Designing a minibinder against a GNAT family acetyltransferase

A phenylalanine set between two glycines in a loop is the landmark of this site on a GNAT family N-acetyltransferase from Actinomycetes.

Target sequence: MMDATKALMLTPADGPALSAVAELVAAAVNRREALGLAGPLTAGEYRAHLERLLELAAAGDAGLGVVTDAQGVVLGTAQWTRSPYRTRRVLAEIDRVCVAPHARGFGVGRILVELAVADAADHGVEVLGLEVRGNNHGALALYERCGFRRTGLIPNAVAEDLDRYDVVLMHRELPRPHGLRLVGSEPIGSGSSTPRRAG

Starting binder, 76 residues: MKKLKLAENEIFKGFRDPEYAKKLKEFVKKSKEYSEEEKKRIISLLEKAFKGKKRTPEERQILTNLVVIRLIAKGQ

Backbone model:
Amino acid sequence: MMDATKALMLTPADGPALSAVAELVAAAVNRREALGLAGPLTAGEYRAHLERLLELAAAGDAGLGVVTDAQGVVLGTAQWTRSPYRTRRVLAEIDRVCVAPHARGFGVGRILVELAVADAADHGVEVLGLEVRGNNHGALALYERCGFRRTGLIPNAVAEDLDRYDVVLMHRELPRPHGLRLVGSEPIGSGSSTPRRAG
Amino acid sequence: MKKLKLAENEIFKGFRDPEYAKKLKEFVKKSKEYSEEEKKRIISLLEKAFKGKKRTPEERQILTNLVVIRLIAKGQ
């Protein structure tokens, strides 16, 4: 076991950790890592984004997670945000999953994703989604190990210079309250008396 | 830095699932990582969550962190 490794959701009171996250993400973006952000990006610019995210978190509509080592050094981060649509409040997205280069290959990414899943579920999220470039096989494998399944594809939807990359959509269903009727995609008039559910 | 072996078949089943809540309580009771005061606090929080009672952000963080700690421990 990696003793003293910590995984926690940040609040505005965690100023030094927020600054470290901002530095981590800005550096990754400036290395052109696929985080859905275009460089150049300063740590100060990303810190402002984190402050806005934490306003949403105070309302229970987002979360910002980190993993640190025994000394409190940030090894990685991830966030989730609830859908802004009133009919989709059970849906949230994970993004900005970023592991420091020296911490890769040690399971930090999976810890971050599972932390975000648990936090989102505890705030009433029932479906988590994310987007991965189709050529990012490492991220695809990570999310599949975390129980996400591929649910869709947007062909050639990411532009970087002259390159075009697919967007792979992946989703994970989370625990739900009892008594829900999961209608799914049941055709109208099927004649079944049993409530329908996907899969 | 030592590579973590995470429990591959361990899935978060929710704090309101009776069997999963029991597993979390048993993990806490057997842990060498928590003081007796911490064990009592965490078990109380697990009962609050099981009953669907409101918790502060700090209290929620304690339980979400427990899920991750257990995931790591079960992989060893």
């Amino acid at each position: 076991m990696m003793d003293a490794t910590k995984a926690l959701m940040l609040t505005p009171a965690d100023g030094p950790a927020l600054s470290a996250v901002a530095e981590l993400v800005a550096a990754a973006v400036n290395r052109r890592e696929a985080l859905g952000l275009a460089g150049p990006l300063t740590a100060g610019e990303y810190r402002a984004h984190l402050e806005r995210l934490l306003e949403l978190a105070a309302a229970g509509d987002a979360g910002l997670g980190v993993v640190t080592d025994a000394q409190g050094v940030v090894l990685g981060t991830a966030q989730w945000t609830r859908s802004p649509y009133r009919t989709r409040r059970v849906l949230a997205e994970i993004d900005r999953v970023c592991v420091a280069p020296h911490a890769r290959g040690f399971g930090v990414g999976r810890i971050l994703v599972e932390l975000a899943v648990a936090d989102a579920a505890d705030h009433g999220v029932e479906v988590l989604g994310l987007e991965v470039r189709g050529n990012n096989h490492g991220a695809l494998a990570l999310y599949e190990r975390c129980g996400f399944r591929r649910t869709g594809l947007i062909p050639n939807a990411v532009a970087e210079d002259l390159d075009r990359y697919d967007v792979v959509l992946m989703h994970r269903e989370l625990p739900r309250p009892h008594g829900l009727r999961l209608v799914g995609s049941e055709p109208i008039g099927s004649g079944s008396s049993t409530p329908r559910r996907a899969g | 830095m030592k590579k973590l072996k995470l429990a591959e078949n361990e899935i978060f089943k929710g704090f309101r699932d009776p069997e999963y809540a029991k597993k979390l309580k048993e993990f806490v009771k057997k842990s060498k990582e928590y003081s007796e005061e911490e064990k009592k606090r965490i078990i109380s929080l697990l009962e609050k969550a099981f009953k669907g009672k409101k918790r502060t952000p700090e209290e929620r963080q304690i339980l979400t962190n427990l899920v991750v700690i257990r995931l790591i421990a079960k992989g060893q």

That residue, target Phe106, met the binder's N-terminal loop. The binder's third helix lay along the target helix bearing Ile111, Ala118 and Asp122. All structures and binding outcomes here are computational estimates, and none was measured. Each candidate was compared with the parent, the best design up to that point.

1. N65M+Q76E changed binder Asn65, which grazed target Ala7 from the third helix, and the terminal Gln76, which had no lasting contact. Predicted affinity fell sharply, and the pair was dropped. No reliable complex emerged, and neither replacement could be blamed separately.

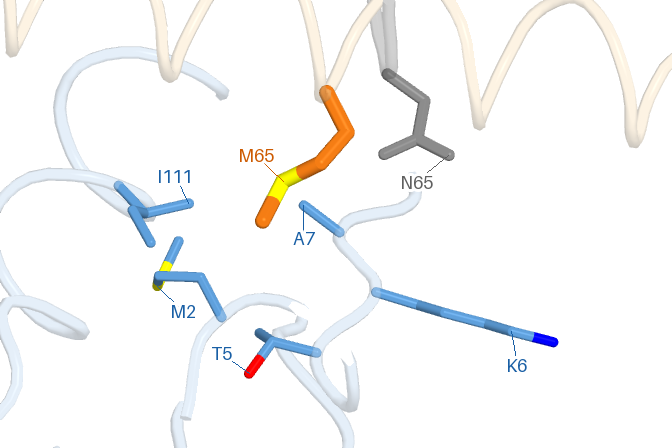
N65M near target Thr5, Lys6 and Ala7, with the old side chain gray, the new one orange and target residues blue. Only one of the repeated predictions is pictured each time, with dashes for its possible hydrogen bonds; the text follows the consensus of the predictions, so the two can differ.

2. N65Q lengthened the binder's amide side chain beside target Ala7 by one methylene. The candidate was predicted to bind much more weakly, so Asn65 stayed. Its placement on the target was uncertain, leaving no contacts to explain why so modest a change cost so much in this parent.

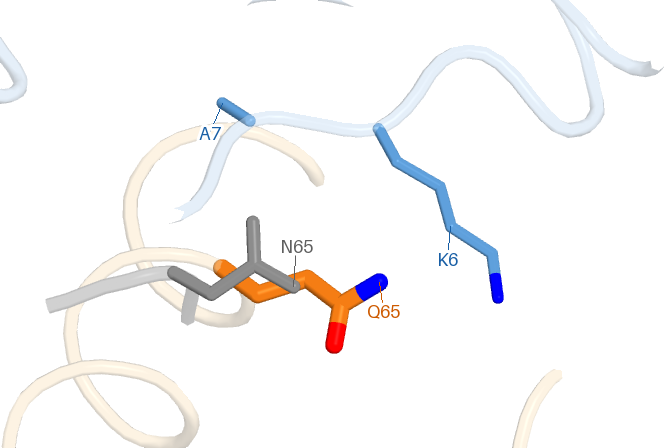
N65Q laid onto the parent's pose, with target Lys6 and Ala7.

3. K13V+T64A replaced binder Lys13, a loop residue brushing target Pro175, and Thr64, which rested on target Ala118 and Asp119 from the third helix. Predicted affinity hardly moved, and the parent was retained. Val13 packed against Pro175 and binder Arg60 against target Asp122, while the smaller Ala64 only skimmed the target helix. Gains and losses may have cancelled.

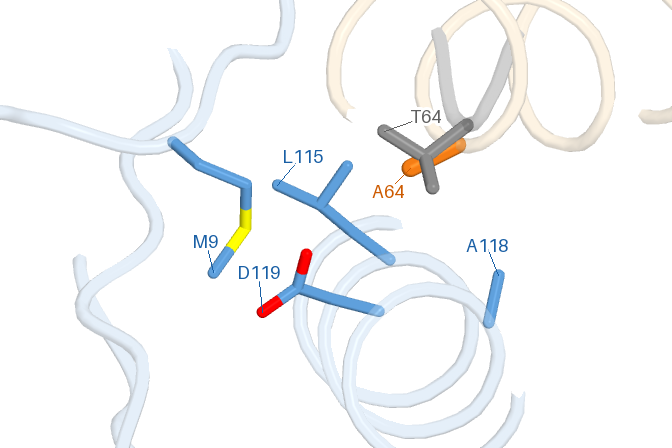
T64A with target Leu115, Ala118 and Asp119.

4. K13G removed the binder side chain that brushed target Pro175. This was expected to enhance affinity, and the candidate became the parent. Gly13 remained marginal, but binder Ile11 now packed against target Cys146 and Arg172, and binder Leu4 against target Thr5. Glycine allows backbone angles that other residues resist, which may have let the loop settle closer.

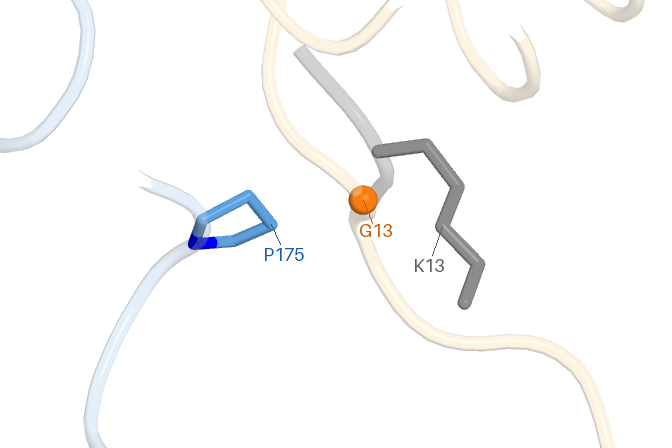
K13G beside target Pro175.

5. R55V+Q61T altered binder Arg55, a loop residue salt-bridged to target Asp122, and Gln61, which packed on target Leu8 from the third helix and hydrogen-bonded to the Met9 backbone. A steep drop in predicted affinity ruled the pair out. The complex could not be modelled reliably. Valine cannot form a salt bridge and threonine has less reach than glutamine, so either could have been responsible.

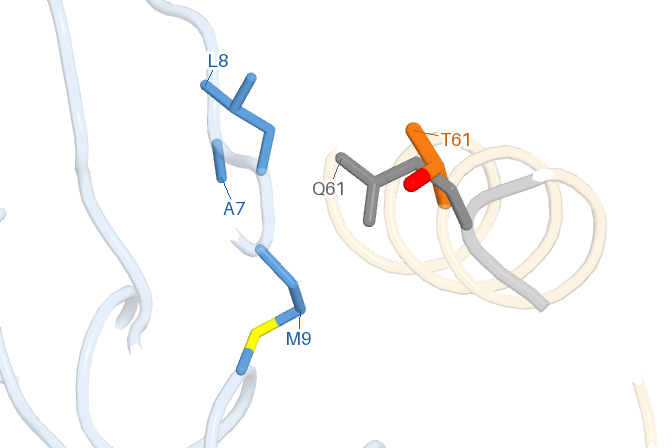
Q61T laid onto the parent's pose, with target Ala7, Leu8 and Met9.

6. Q61E exchanged the binder amide that contacted target Leu8 and Met9 for a carboxylate of similar shape. Predicted affinity fell greatly, and Gln61 was kept. No dependable pose was found. Charged glutamate cannot donate a hydrogen bond, so the loss plausibly reflected a need for a donor facing the target backbone.

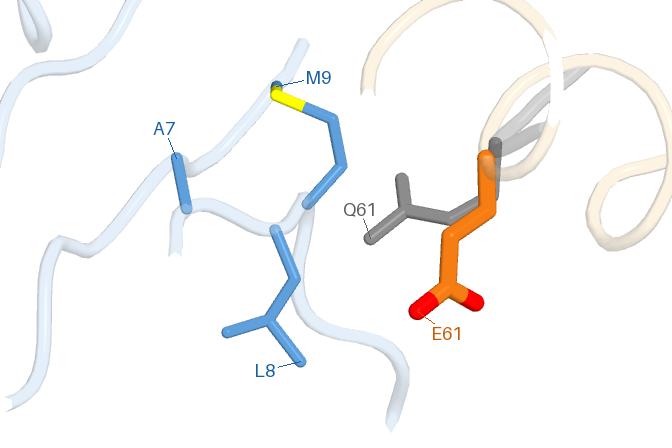
Q61E laid onto the parent's pose, with target Leu8 and Met9.

7. K3H put an imidazole ring in place of binder Lys3, which lay against target Phe106. The replacement was expected to reduce affinity severely and was discarded. The binder had no well-defined position. Perhaps lysine's flexible methylene chain covered the phenyl ring in a way that the shorter, stiffer histidine could not.

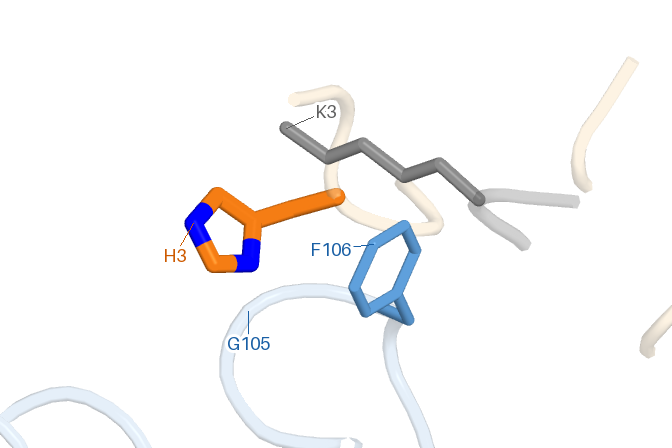
K3H laid onto the parent's pose, with target Gly105 and Phe106.

8. A49M enlarged binder Ala49, in the second helix and just within reach of target Asp122. The candidate was predicted to bind far more weakly and was set aside. With no trustworthy complex to inspect, one can only infer that methionine crowded the binder's own packing or the arginines around Asp122.

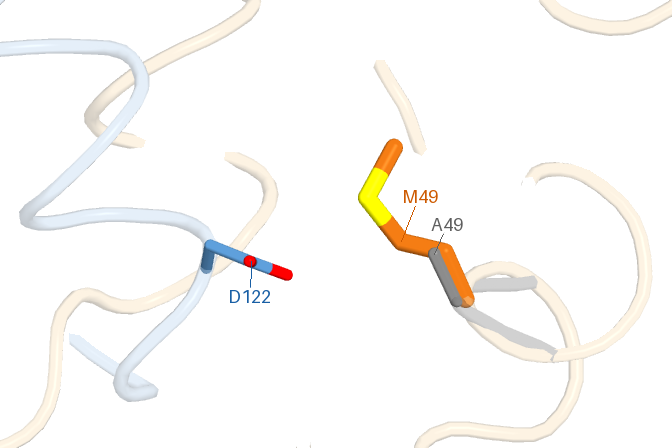
A49M laid onto the parent's pose, with target Asp122.

9. R16A shortened binder Arg16, a loop residue in glancing contact with target Pro177. Predicted affinity fell, so arginine remained. Ala16 made no persistent contact, binder Ile11 left target Cys146 and Arg172, and binder Phe12 lost a backbone hydrogen bond to target Glu114. Arg16 may have helped position the loop despite touching little itself.

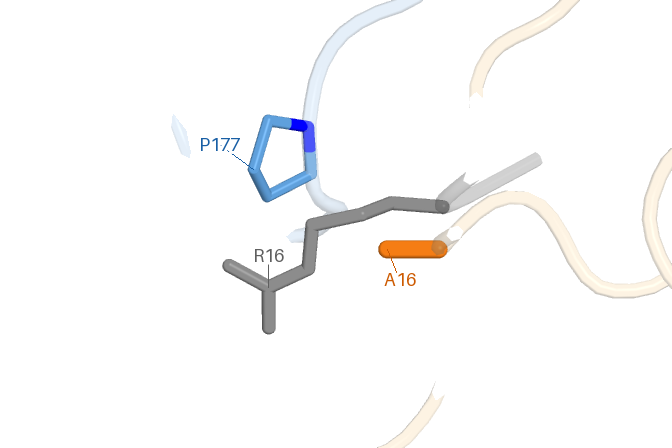
R16A near target Pro177.

10. A7P+K29E changed binder Ala7, whose backbone hydrogen-bonded to target Arg110, and Lys29, which sat in the first helix without a steady target contact. The candidate was predicted to bind more tightly, and both replacements entered the parent. Pro7 preserved the hydrogen bond, and Glu29 stayed clear of the target. Proline may have stiffened the loop, or glutamate may have helped by lowering the binder's positive charge, but their effects were not separated.

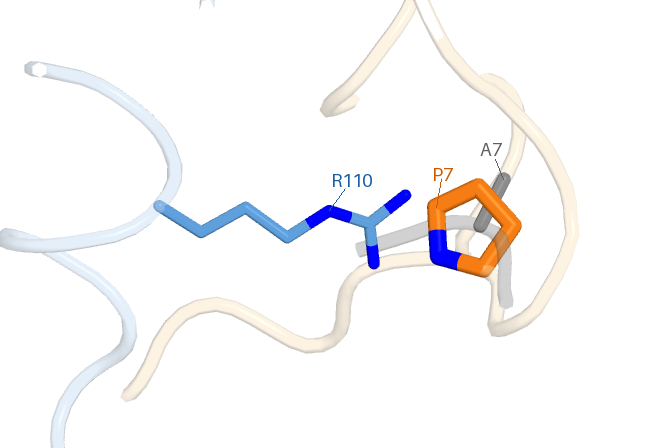
A7P with target Arg110.

11. A49S added a hydroxyl to the binder alanine at the edge of target Asp122. This was expected to reduce affinity and was not adopted. Ser49 still only grazed Asp122. Binder Phe12 gained packing on target Pro175, but binder Ile11, Asp17 and Arg60 lost theirs on target Cys146, Pro175 and His123, respectively. Taken with A49M, this suggested a spot suited to a small, nonpolar, helix-favoring residue.

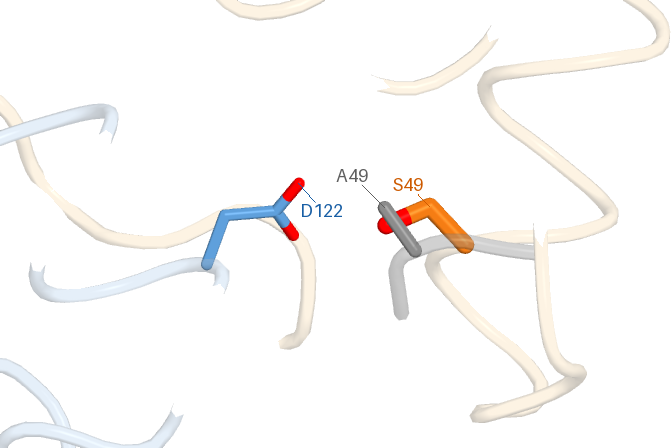
A49S near target Asp122.

12. L6G+R60K replaced binder Leu6, which nestled against target Gly107 and Arg110, and Arg60 of the third helix. That arginine packed on target Asp122 and His123 and held Asp122 through both a salt bridge and a hydrogen bond to its backbone. Predicted affinity dropped markedly, and the parent stood. No convincing pose remained. Glycine removes a hydrophobic side chain, while lysine keeps the charge but lacks arginine's broad hydrogen-bonding group; either or both could have mattered.

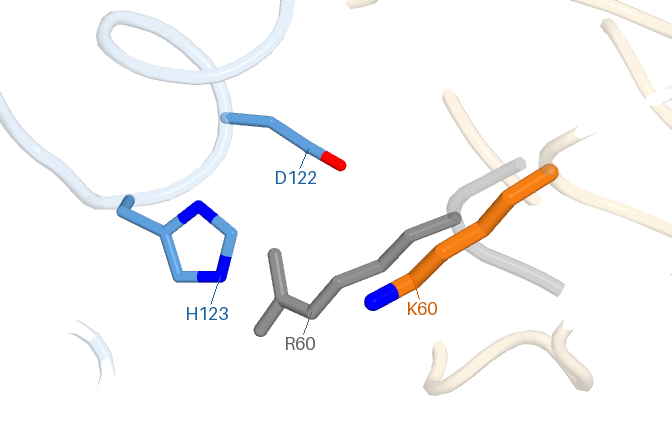
R60K with target Asp122 and His123.

13. N65I placed a branched hydrocarbon where binder Asn65 lightly touched target Ala7 and Leu8. Much weaker binding was predicted, and the replacement was rejected. The modelled complex was unreliable, but isoleucine offers no side-chain hydrogen bond to the nearby target backbone, which may have counted against it.

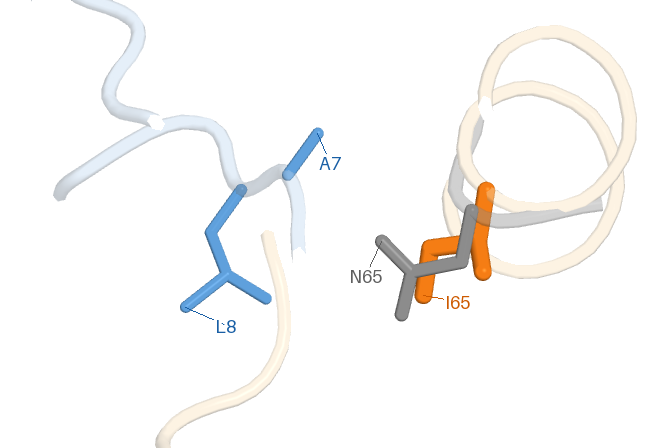
N65I with target Ala7 and Leu8.

14. R16Y+Q61R changed binder Arg16, at the fringe of target Pro177, and Gln61, the partner of target Leu8 and Met9. Predicted affinity fell, and neither was carried forward. Tyr16 packed on Pro177 and binder Phe12 on target Pro175. Arg61, a donor, kept the bond to Met9 and formed a salt bridge with target Asp14, but gave up packing on Leu8. Binder Leu6 also left target Gly107, and Ile11 left target Cys146 and Arg172. As with R16A, displacing the loop may have been costly, though Q61R could have contributed.

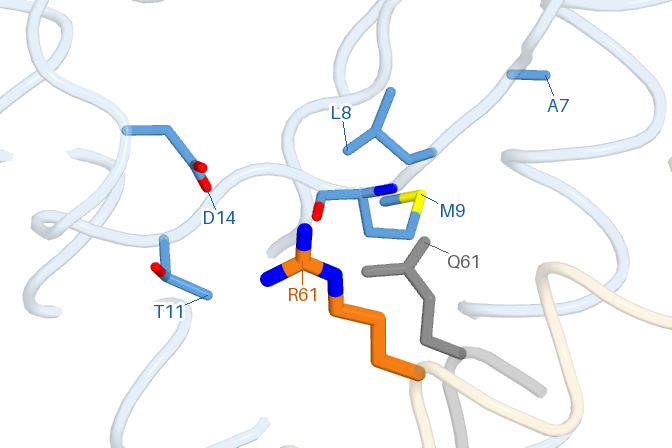
Q61R with target Leu8, Met9 and Asp14.

15. N65Q again extended binder Asn65, which skimmed target Ala7 and Leu8, this time in a parent carrying K13G+A7P+K29E. Predicted affinity rose greatly, and the replacement was kept. Gln65 hydrogen-bonded to the backbone of target Ala7, and binder Gln61 gained packing on target Met9. The longer amide apparently reached a partner that asparagine could not. Because the same replacement had fared badly in candidate 2, its benefit seemed to depend on the intervening changes, although the contacts did not show how.

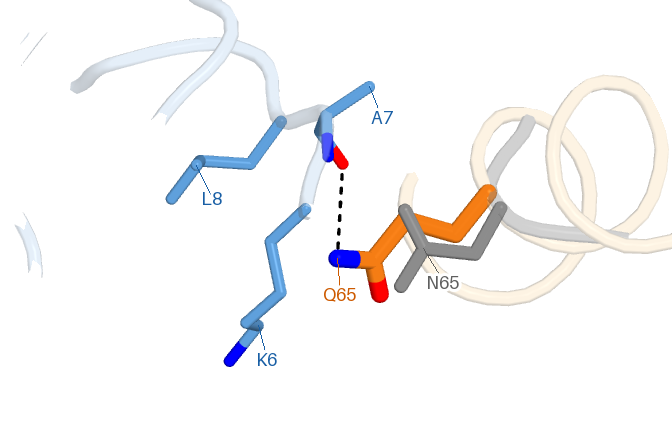
N65Q with target Lys6, Ala7 and Leu8.

The best design overall was candidate 15, carrying A7P+K13G+K29E+N65Q. It was predicted to bind far more tightly than the starting binder, with a confidently modelled interface.

Final sequence: MKKLKLPENEIFGGFRDPEYAKKLKEFVEKSKEYSEEEKKRIISLLEKAFKGKKRTPEERQILTQLVVIRLIAKGQ

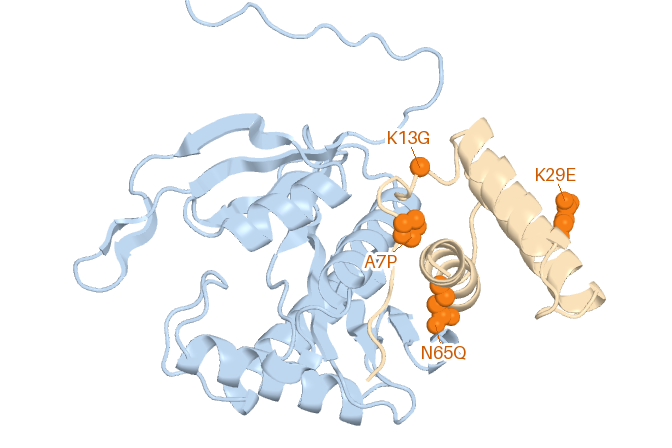
The final complex, with the target pale blue, the binder pale orange and side chains that differ from the start as orange spheres.

For this target, the predictions favored a hydrophobic center with polar anchors on its flanks. Binder Leu4, Val68 and Ile72 covered target Ile111, while Phe12 and Val67 lay on target Ala118; these positions were never varied. Around target Phe106, the favored arrangement was lysine at binder position 3 beside a backbone hydrogen bond from Leu4. Target Asp122 was served by binder Arg55 and Arg60, each replaced only as part of a pair. The strand at target Ala7 to Met9 favored glutamines at binder positions 61 and 65, the latter only in the later background.

In the binder loop, the predictions favored Gly13 and Arg16, which accompanied packing of Ile11 on target Cys146 and Arg172, and Pro7 together with the distant Glu29. They argued against histidine at binder position 3, a negative charge at 61, hydrophobic replacements at 65, enlarging Ala49, and trading the loop's established contacts for new ones at the periphery.